A tryptophan on a loop of the target, a cyclophilin-like domain-containing protein from Bacteroidota, is the landmark of this site, which also offers tyrosines, a phenylalanine and several charged side chains. Facing it is a helical minibinder of 71 residues. Every structure and every effect on binding described here is a computational prediction, not a measurement.

Target sequence: MKLLILSMLWMTFGNSETMMKNISSMEQTVLIKGKIKVGEENFPVVYYDNPTSRSLVAQMPFTVTLEDYAGIEKIFYPPQSLNKDDAPEGAEPQIGDLMYYAPWGDVAIFYKNFRFASGLIPLGKVEHLEILMSAVKANAFRATFETE

Starting binder: DLLADFIRATDPEGRDLVLDFLERRGDEELYERASAAYEAFEAAGDNATQEIRKELRNVVGEAIEEYLEEQ

Modelled complex:
């Protein structure tokens, strides 16, 4: 009886596991457009549709002082604390983002990227942040937030 | 990155980093102010007023500025 030596069959499995990343990662529904008024200049902002951003928009118009924090953001305190319902665990800021930091109760406008931080809640985005930053060089300044 | 840890300094680990830094720097006035702000914040928990939260962020912000000056 002769031994057949030919059946080292390396079956490559056609791995048809399609890793579908159902990360609806960037689709934030725009609630409204608004503006930040500094002196006579207006700077457009888009706001997302979530309970936190809705609670900020509901307070408009308001005037606050924006101050630099940590060389990465301008911050203000909204007149009233924002709604945290349905908030994500956190977020990773990009340049132009507006976010609420629930532990401190402030709103930040980021002018540098920052790593993921728990407690950050996306609110919206300043369009053309570079124009705002060029127009306002003071470390602290008054700004009015209003709907368009 | 220590800067990033200071920015998120609302838990006991972040508190200890801030207070340890201020103690080593020898800024006794800011240390005492930060310690009191953390005590008020932690005692209030979810009931912390905006005033309590703002004071804590202010003292942490001042600690960050001192840290950045040393860099």
């Amino acid at each position: 009886m002769k031994l057949l030596i030919l059946s080292m069959l390396w079956m490559t499995f056609g791995n048809s596991e399609t890793m579908m990343k159902n990360i609806s990662s960037m689709e934030q529904t725009v609630l409204i457009k608004g503006k930040i008024k500094v002196g006579e200049e207006n700077f457009p902002v888009v706001y997302y549709d979530n309970p936190t951003s809705r609670s900020l928009v509901a307070q408009m118009p308001f005037t606050v002082t924006l101050e630099d924090y940590a060389g990465i953001e301008k911050i203000f305190y909204p007149p009233q604390s924002l709604n945290k319902d349905d908030a994500p665990e956190g977020a990773e800021p990009q340049i132009g983002d507006l976010m609420y930091y629930a532990p401190w109760g402030d709103v930040a406008i980021f002018y540098k990227n920052f790593r993921f931080a728990s407690g950050l809640i996306p609110l919206g985005k300043v369009e053309h942040l570079e124009i705002l930053m060029s127009a306002v060089k003071a470390n602290a300044f008054r700004a009015t937030f209003e709907t368009e | 990155d220590l800067l990033a840890d200071f920015i998120r300094a609302t838990d006991p680990e972040g508190r200890d980093l801030v207070l340890d830094f201020l103690e080593r720097r020898g800024d006794e006035e800011l240390y005492e102010r930060a310690s009191a702000a953390y005590e008020a914040f932690e005692a209030a928990g979810d009931n912390a007023t905006q005033e309590i939260r703002k004071e804590l962020r202010n003292v942490v912000g001042e600690a960050i500025e001192e840290y950045l000056e040393e860099q």

That tryptophan is Trp104. In the starting design it is flanked by the binder's loop residue Thr10 and by Arg53, Leu56, Arg57 and Val60 of helix 4. Further along that helix, Ile64 rests on target Tyr69 and Ala70. Binder helix 1 brings Ala4 and Ile7 against target Phe114 and pairs Asp5 with target Arg115. Each mutant is made from the current lead and compared with it, beginning with this design.

The mutant I7F scores below the starting design. Binder Ile7 fits against target Ala70 and Phe114, whereas with phenylalanine the complex cannot be modelled reliably. The ring may be too bulky for this spot, though there are no dependable new contacts to confirm it.

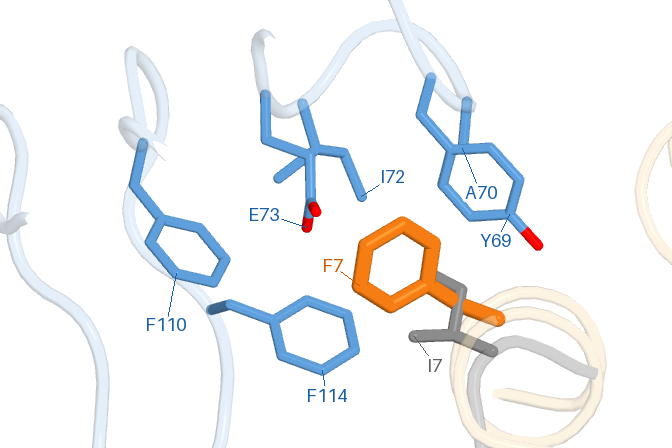
I7F beside target Tyr69, Ala70, Ile72 and Phe114, with the old side chain in gray, the new one in orange and target residues in blue. Here and below, any dashes link polar atoms that lie close in one sampled model; the discussion ignores those that don't recur across predictions.

I7F/R53K/L68I also scores below the start, which remains the current lead. Binder Arg53 had hydrogen-bonded to the backbone of target Ala102 and Pro103, while Leu68, also in helix 4, had no consistent partner. The mutant's placement is again uncertain, and the added substitutions do not rescue Phe7.

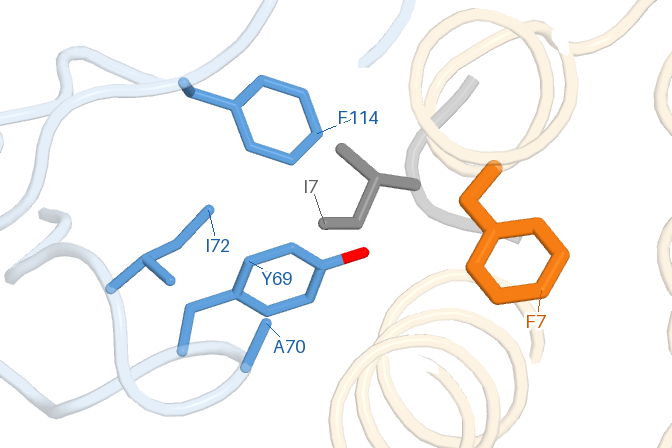
The I7F substitution of I7F/R53K/L68I, with target Tyr69, Ala70, Ile72 and Phe114.

With A4E/I7V/F41Y, the binder scores above the start. Its Glu4 keeps alanine's packing against target Phe114 and Arg115 and adds a salt bridge and a backbone hydrogen bond to that arginine. The smaller Val7 stays on Phe114 but trades Ala70 for Tyr69 and Ile72, making a backbone hydrogen bond to Tyr69. In helix 3, where Phe41 only grazed target Pro103, Tyr41 hydrogen-bonds to that proline's backbone. Binder Thr10 loses its packing on Trp104. Each substitution has plausible chemistry, but their shares cannot be separated, and all three pass into the current lead.

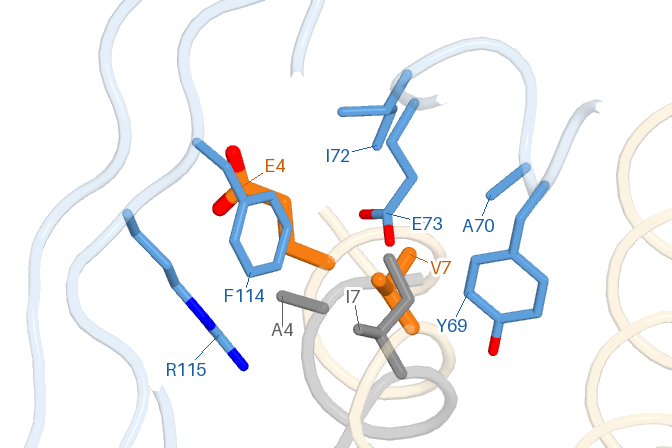
I7V and A4E with target Tyr69, Ala70, Ile72, Phe114 and Arg115.

F6I/Q50H/K54I scores about level with the current lead and is not kept. Binder positions 50 and 54, in helix 4, lie against target Tyr77 both before and after, which suggests some freedom in what covers that ring. In helix 1, position 6 gives up a marginal contact with target Tyr69. Elsewhere, binder Val7 picks up target Ala70 and binder Tyr41 loses its hydrogen bond, changes that may offset each other.

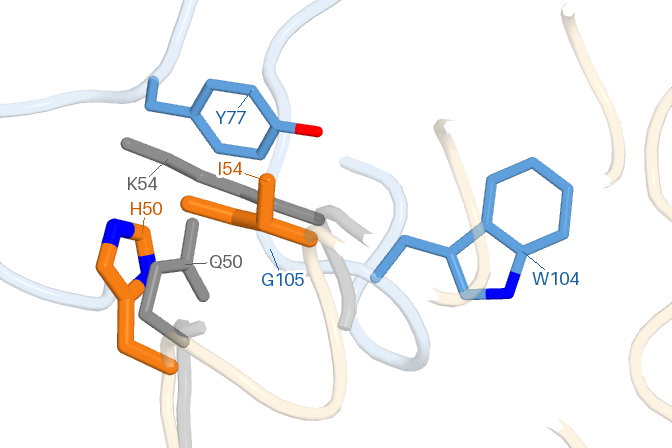
Q50H and K54I near target Tyr77, Trp104 and Gly105.

V60M scores far below the current lead. Binder Val60 sets a compact, branched side chain against target Trp104, and the methionine version yields no trustworthy arrangement of the two proteins. Both residues are hydrophobic, so the likelier problem is the extra length.

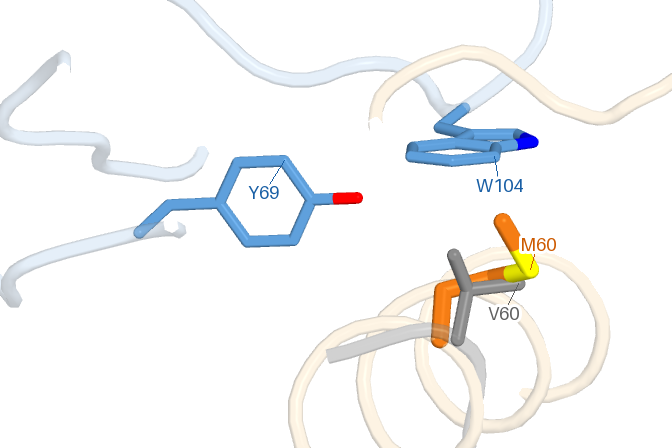
V60M laid onto the earlier design's pose, with target Tyr69 and Trp104.

The combination E4D/F6G/R53L likewise falls far below the current lead. It shortens the binder's acid facing target Arg115, puts a flexible glycine into helix 1, and removes the arginine that bonded to the backbone of target Ala102 and lay on Pro103 and Trp104. Any of these could hurt, and the model is too uncertain to show what replaces those contacts.

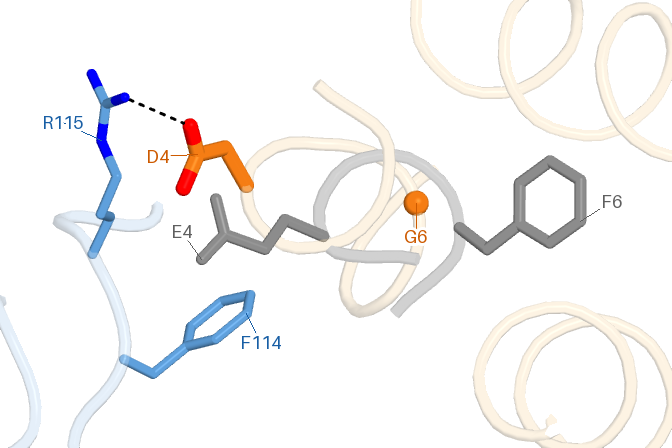
E4D and F6G with target Phe114 and Arg115.

For Y41F/R53Y/K54P, the score is far below that of the current lead. The binder loses the hydroxyl that reached target Pro103, gains a rigid ring beside Trp104, and takes a proline into helix 4 opposite target Tyr77. No reliable binding mode emerges. Proline could distort the helix, but it is not tested alone.

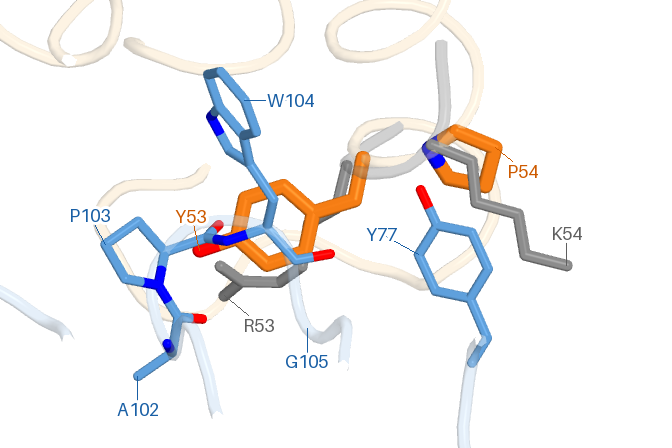
R53Y and K54P laid onto the earlier design's pose, with target Tyr77, Pro103 and Trp104.

A9P, in the loop after binder helix 1, scores far below the current lead. Ala9 only brushed target Trp104, and now both Pro9 and Thr10 pack against it. However, Thr10 loses the hydrogen bond it makes to Trp104 in the current lead, and binder Glu4 no longer packs on target Phe114 or Arg115. Proline's restricted backbone may buy local contact at the cost of helix 1's seating.

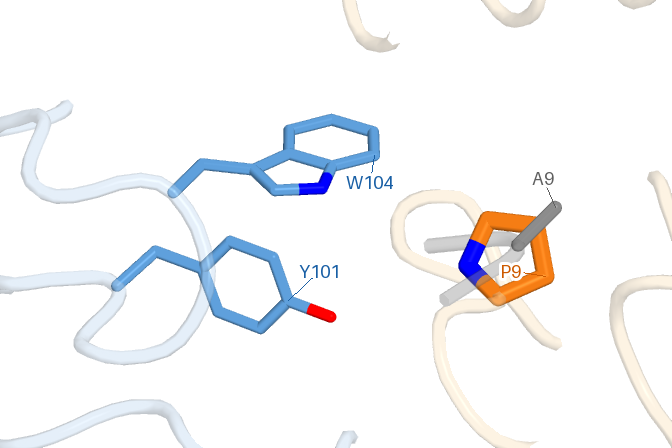
A9P beside target Tyr101 and Trp104.

In the same loop, R8H scores above the current lead and is carried forward. Binder Arg8 formed a salt bridge with target Glu73 and leaned on Tyr101. His8 gives up the bridge but lies against Tyr101, Phe114 and Ala117, suggesting that a compact ring suits this largely aromatic patch. Meanwhile binder Arg57 exchanges its salt bridge to target Glu67 and its hydrogen bond to Tyr77 for salt bridges to Glu73 and Asp106, so Glu73 still has a partner.

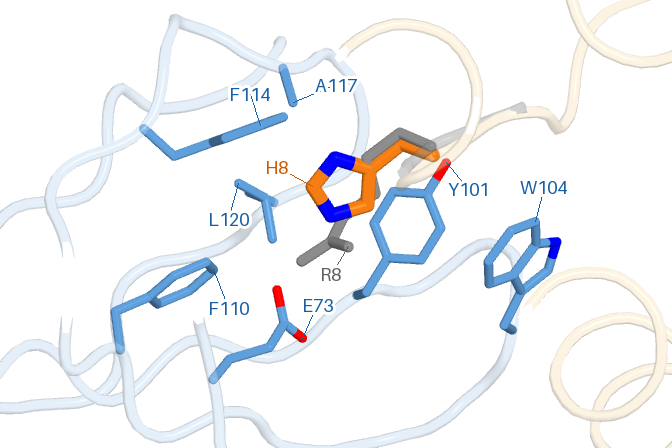
R8H among target Glu73, Tyr101, Phe114 and Ala117.

Y41R drops the score far below that of the current lead. Binder Tyr41 here both bonds to the backbone of target Pro103 and packs against Trp104, and arginine keeps only the bond. New contacts appear from binder Thr10, Gln50 and Arg53 to target Tyr101, Pro78 and Ala102 respectively, yet do not compensate. The hydrogen bond seems insufficient without the ring.

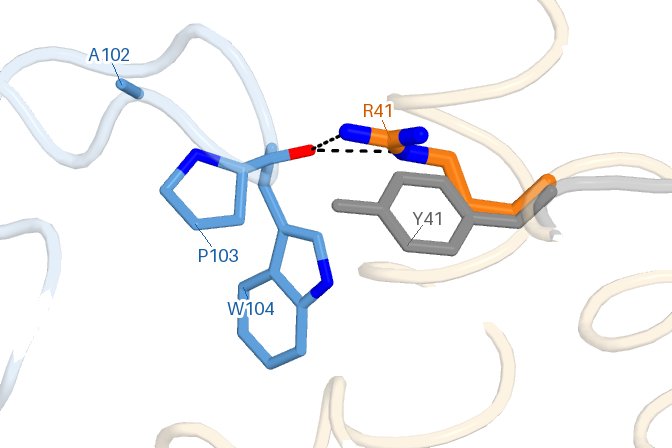
Y41R with target Ala102, Pro103 and Trp104.

Y41W scores below the current lead too. It is the converse case: binder Trp41 covers target Pro103 and Trp104 but lacks tyrosine's bond to the backbone. Although binder Thr10 gains contact with target Tyr101, a larger aromatic surface apparently cannot stand in for a well-placed hydroxyl.

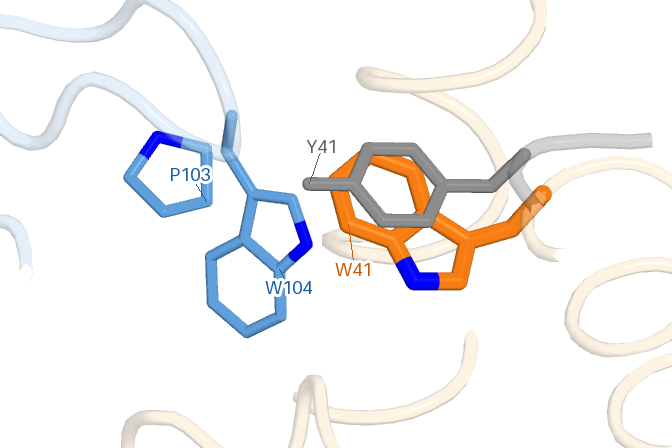
Y41W with target Pro103 and Trp104.

The loop substitution T10S scores above the current lead and joins it. Binder Ser10 retains threonine's hydrogen bond to target Tyr101 and its packing on Pro103 and Trp104. It loses the hydrogen bond to Trp104 and adds packing against Tyr101. Removing the methyl group may let the loop settle more comfortably while keeping a hydroxyl in place.

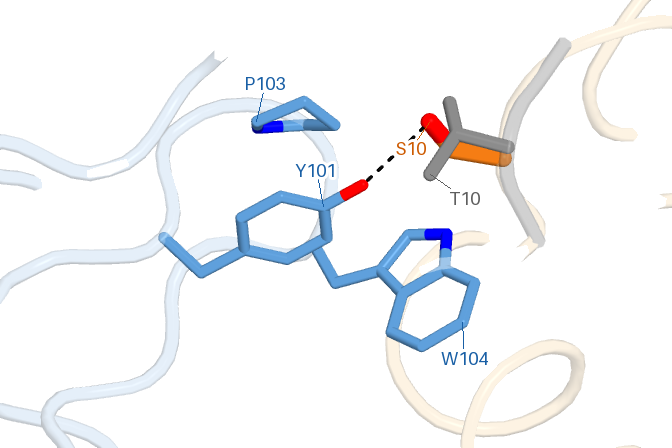
T10S among target Tyr101, Pro103 and Trp104.

Y41N comes in below the current lead. Binder Asn41 barely reaches target Pro103, losing both the backbone hydrogen bond and the packing that tyrosine made on Pro103 and Trp104. Asparagine can donate a hydrogen bond, but is probably too short to deliver it from helix 3.

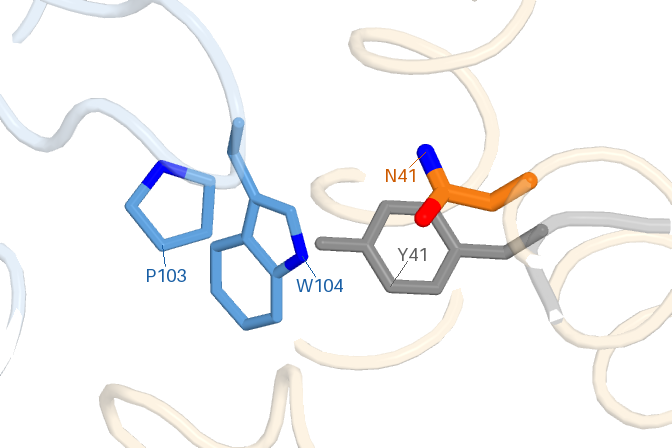
Y41N with target Pro103 and Trp104.

V7T/A9Y/Y41W scores far below the current lead. Threonine brings a polar group to where binder Val7 meets target Tyr69, Ile72 and Phe114, and tyrosine adds considerable bulk to the binder loop near Trp104. Y41W was already unfavorable alone in an earlier lead. The other two substitutions may add to that cost, but the complex is too poorly defined to show how.

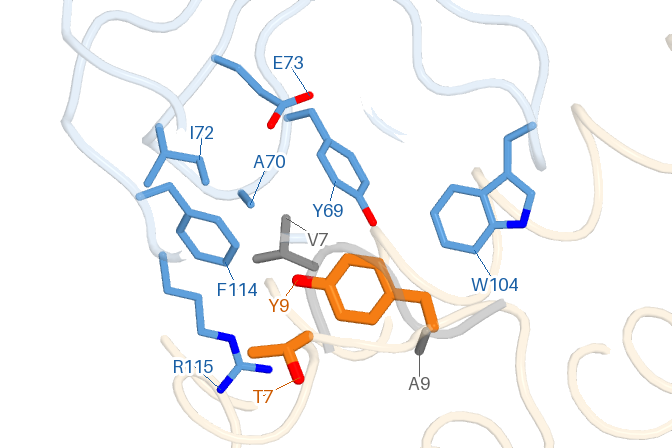
V7T and A9Y laid onto the earlier design's pose, with target Tyr69, Ile72, Trp104 and Phe114.

In helix 1, D5I scores below the current lead. The salt bridge from binder Asp5 to target Arg115 gives way to a glancing contact from isoleucine. With no other substitution involved, the lost charge pair is the simplest explanation.

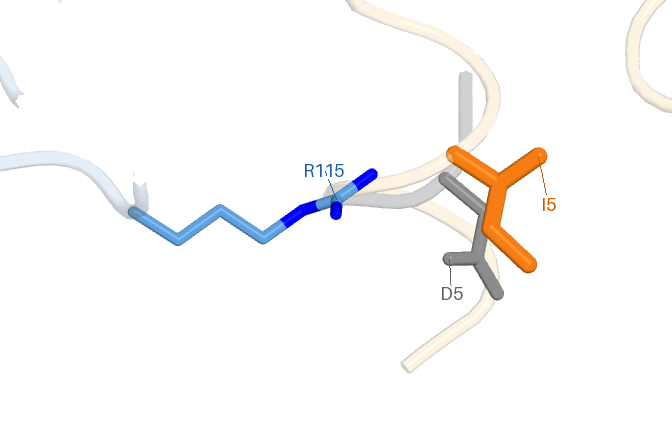
D5I opposite target Arg115.

The mutant D5V/L56F/R57K lands far below the current lead. It again removes the binder's acid at position 5, and it enlarges Leu56 against target Trp104. It also replaces Arg57, which in the current lead's model is back with target Glu67 and Tyr77 while lying along Tyr69, Ile75 and Trp104. Lysine keeps the charge but has less reach and fewer ways to hydrogen-bond. No dependable pose is available to apportion the damage.

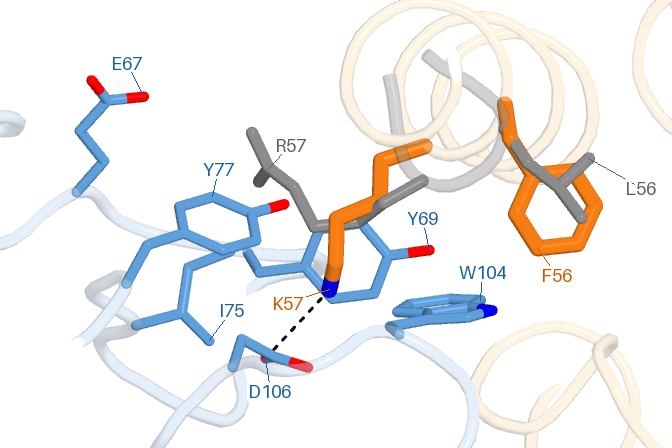
R57K and L56F with target Glu67, Tyr69, Tyr77, Trp104 and Asp106.

R57F alone scores far below the current lead. Binder Phe57 still packs against target Tyr69, Ile75 and Trp104 and also rests on Tyr77, but the salt bridge to Glu67 and the hydrogen bond to Tyr77 are gone. Binder Tyr41 also loses its packing on Trp104. Since position 57 stays well packed, arginine's charged, hydrogen-bonding tip is probably what is missed.

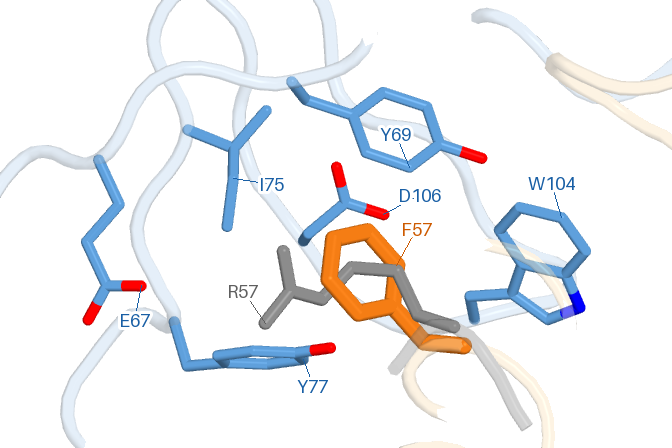
R57F among target Glu67, Tyr69, Ile75, Tyr77 and Trp104.

With F6Y/L56W/R57K, the score again lies far below that of the current lead. Binder Phe6 only skimmed target Tyr69 and Trp104, whereas Leu56 and Arg57 sat directly on the tryptophan. The new contacts cannot be assigned with confidence. Both mutants containing Lys57 also carry an aromatic residue at 56, so crowding and the loss of arginine remain entangled.

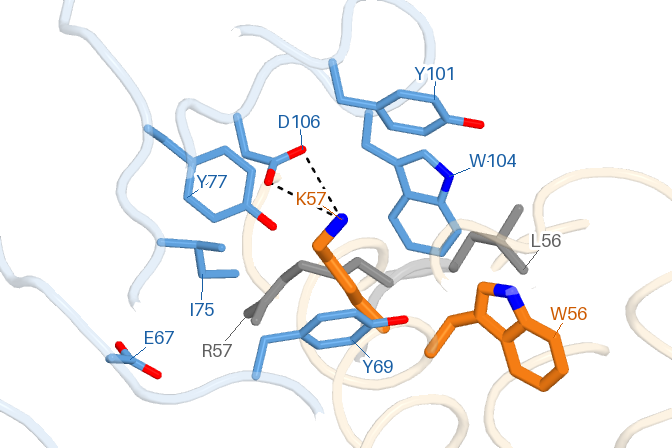
R57K and L56W with target Glu67, Tyr69, Tyr77, Tyr101 and Trp104.

F6M/R53K/L56I scores above the current lead, and all three substitutions are kept. Binder Met6 remains as peripheral as phenylalanine was, and Ile56 meets target Trp104 as leucine did. Lys53 drops the hydrogen bond that arginine had by now formed with target Ser81, and packs on Pro103 as well as Trp104. A closer fit around the tryptophan is possible, but these modest contact changes neither clearly explain the gain nor single out a substitution.

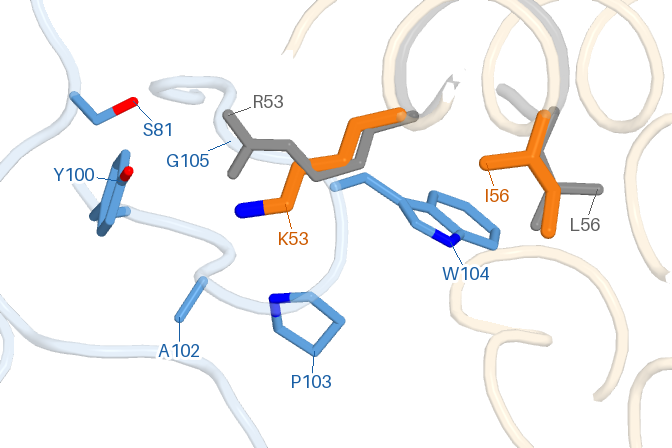
R53K and L56I with target Ser81, Pro103 and Trp104.

That mutant is the best design overall. It carries A4E/F6M/I7V/R8H/T10S/F41Y/R53K/L56I, scores far above the start, and has a confidently predicted interface.

Final binder: DLLEDMVHASDPEGRDLVLDFLERRGDEELYERASAAYEAYEAAGDNATQEIKKEIRNVVGEAIEEYLEEQ

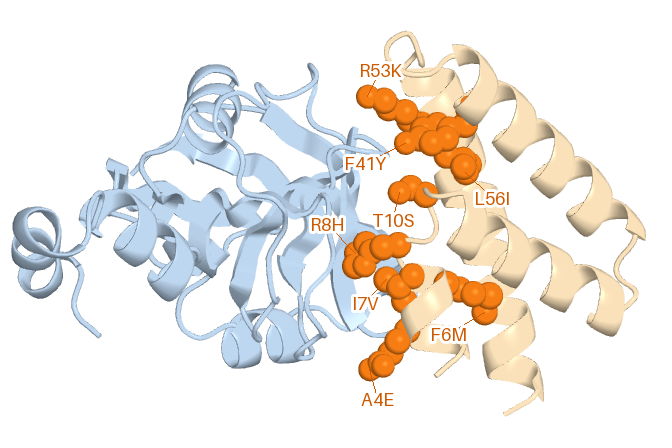
The whole final complex, with the target in pale blue, the binder in pale orange and side chains that differ from the start as orange spheres.

The predictions favor a binder that surrounds target Trp104 without crowding it. Helix 4 does this with valine at 60, isoleucine at 56 and lysine at 53, the last two supported only as part of a combination. Position 57 favors arginine, which can lie along target Tyr69, Ile75 and Trp104 while reaching an acid, although the models vary between Glu67 and the Glu73 and Asp106 pair. Position 41 favors tyrosine, the only residue tried there that combines packing on Trp104 with a hydrogen bond to the Pro103 backbone.

In the binder's loop, the predictions prefer histidine at 8 against target Tyr101, Phe114 and Ala117, and serine at 10 as a small hydrogen-bonding partner for Tyr101. In helix 1 they favor acids at 4 and 5 facing target Arg115, and a small hydrophobic residue at 7 against Ile72 and Phe114. The case for Asp5 is direct, while Glu4 and Val7 arrived in a group, and Glu4's salt bridge is absent from the final model. Binder positions 6, 50 and 54 appear more tolerant, and Ile64 covers target Tyr69 and Ala70 but is untested.

The predictions argue against phenylalanine at binder position 7, methionine at 60, proline at 9, and trading the charges at 5 or 57 for hydrophobic side chains. Aromatic residues at 56 and glycine or proline within the helices are also suspect, though only on the evidence of combined substitutions.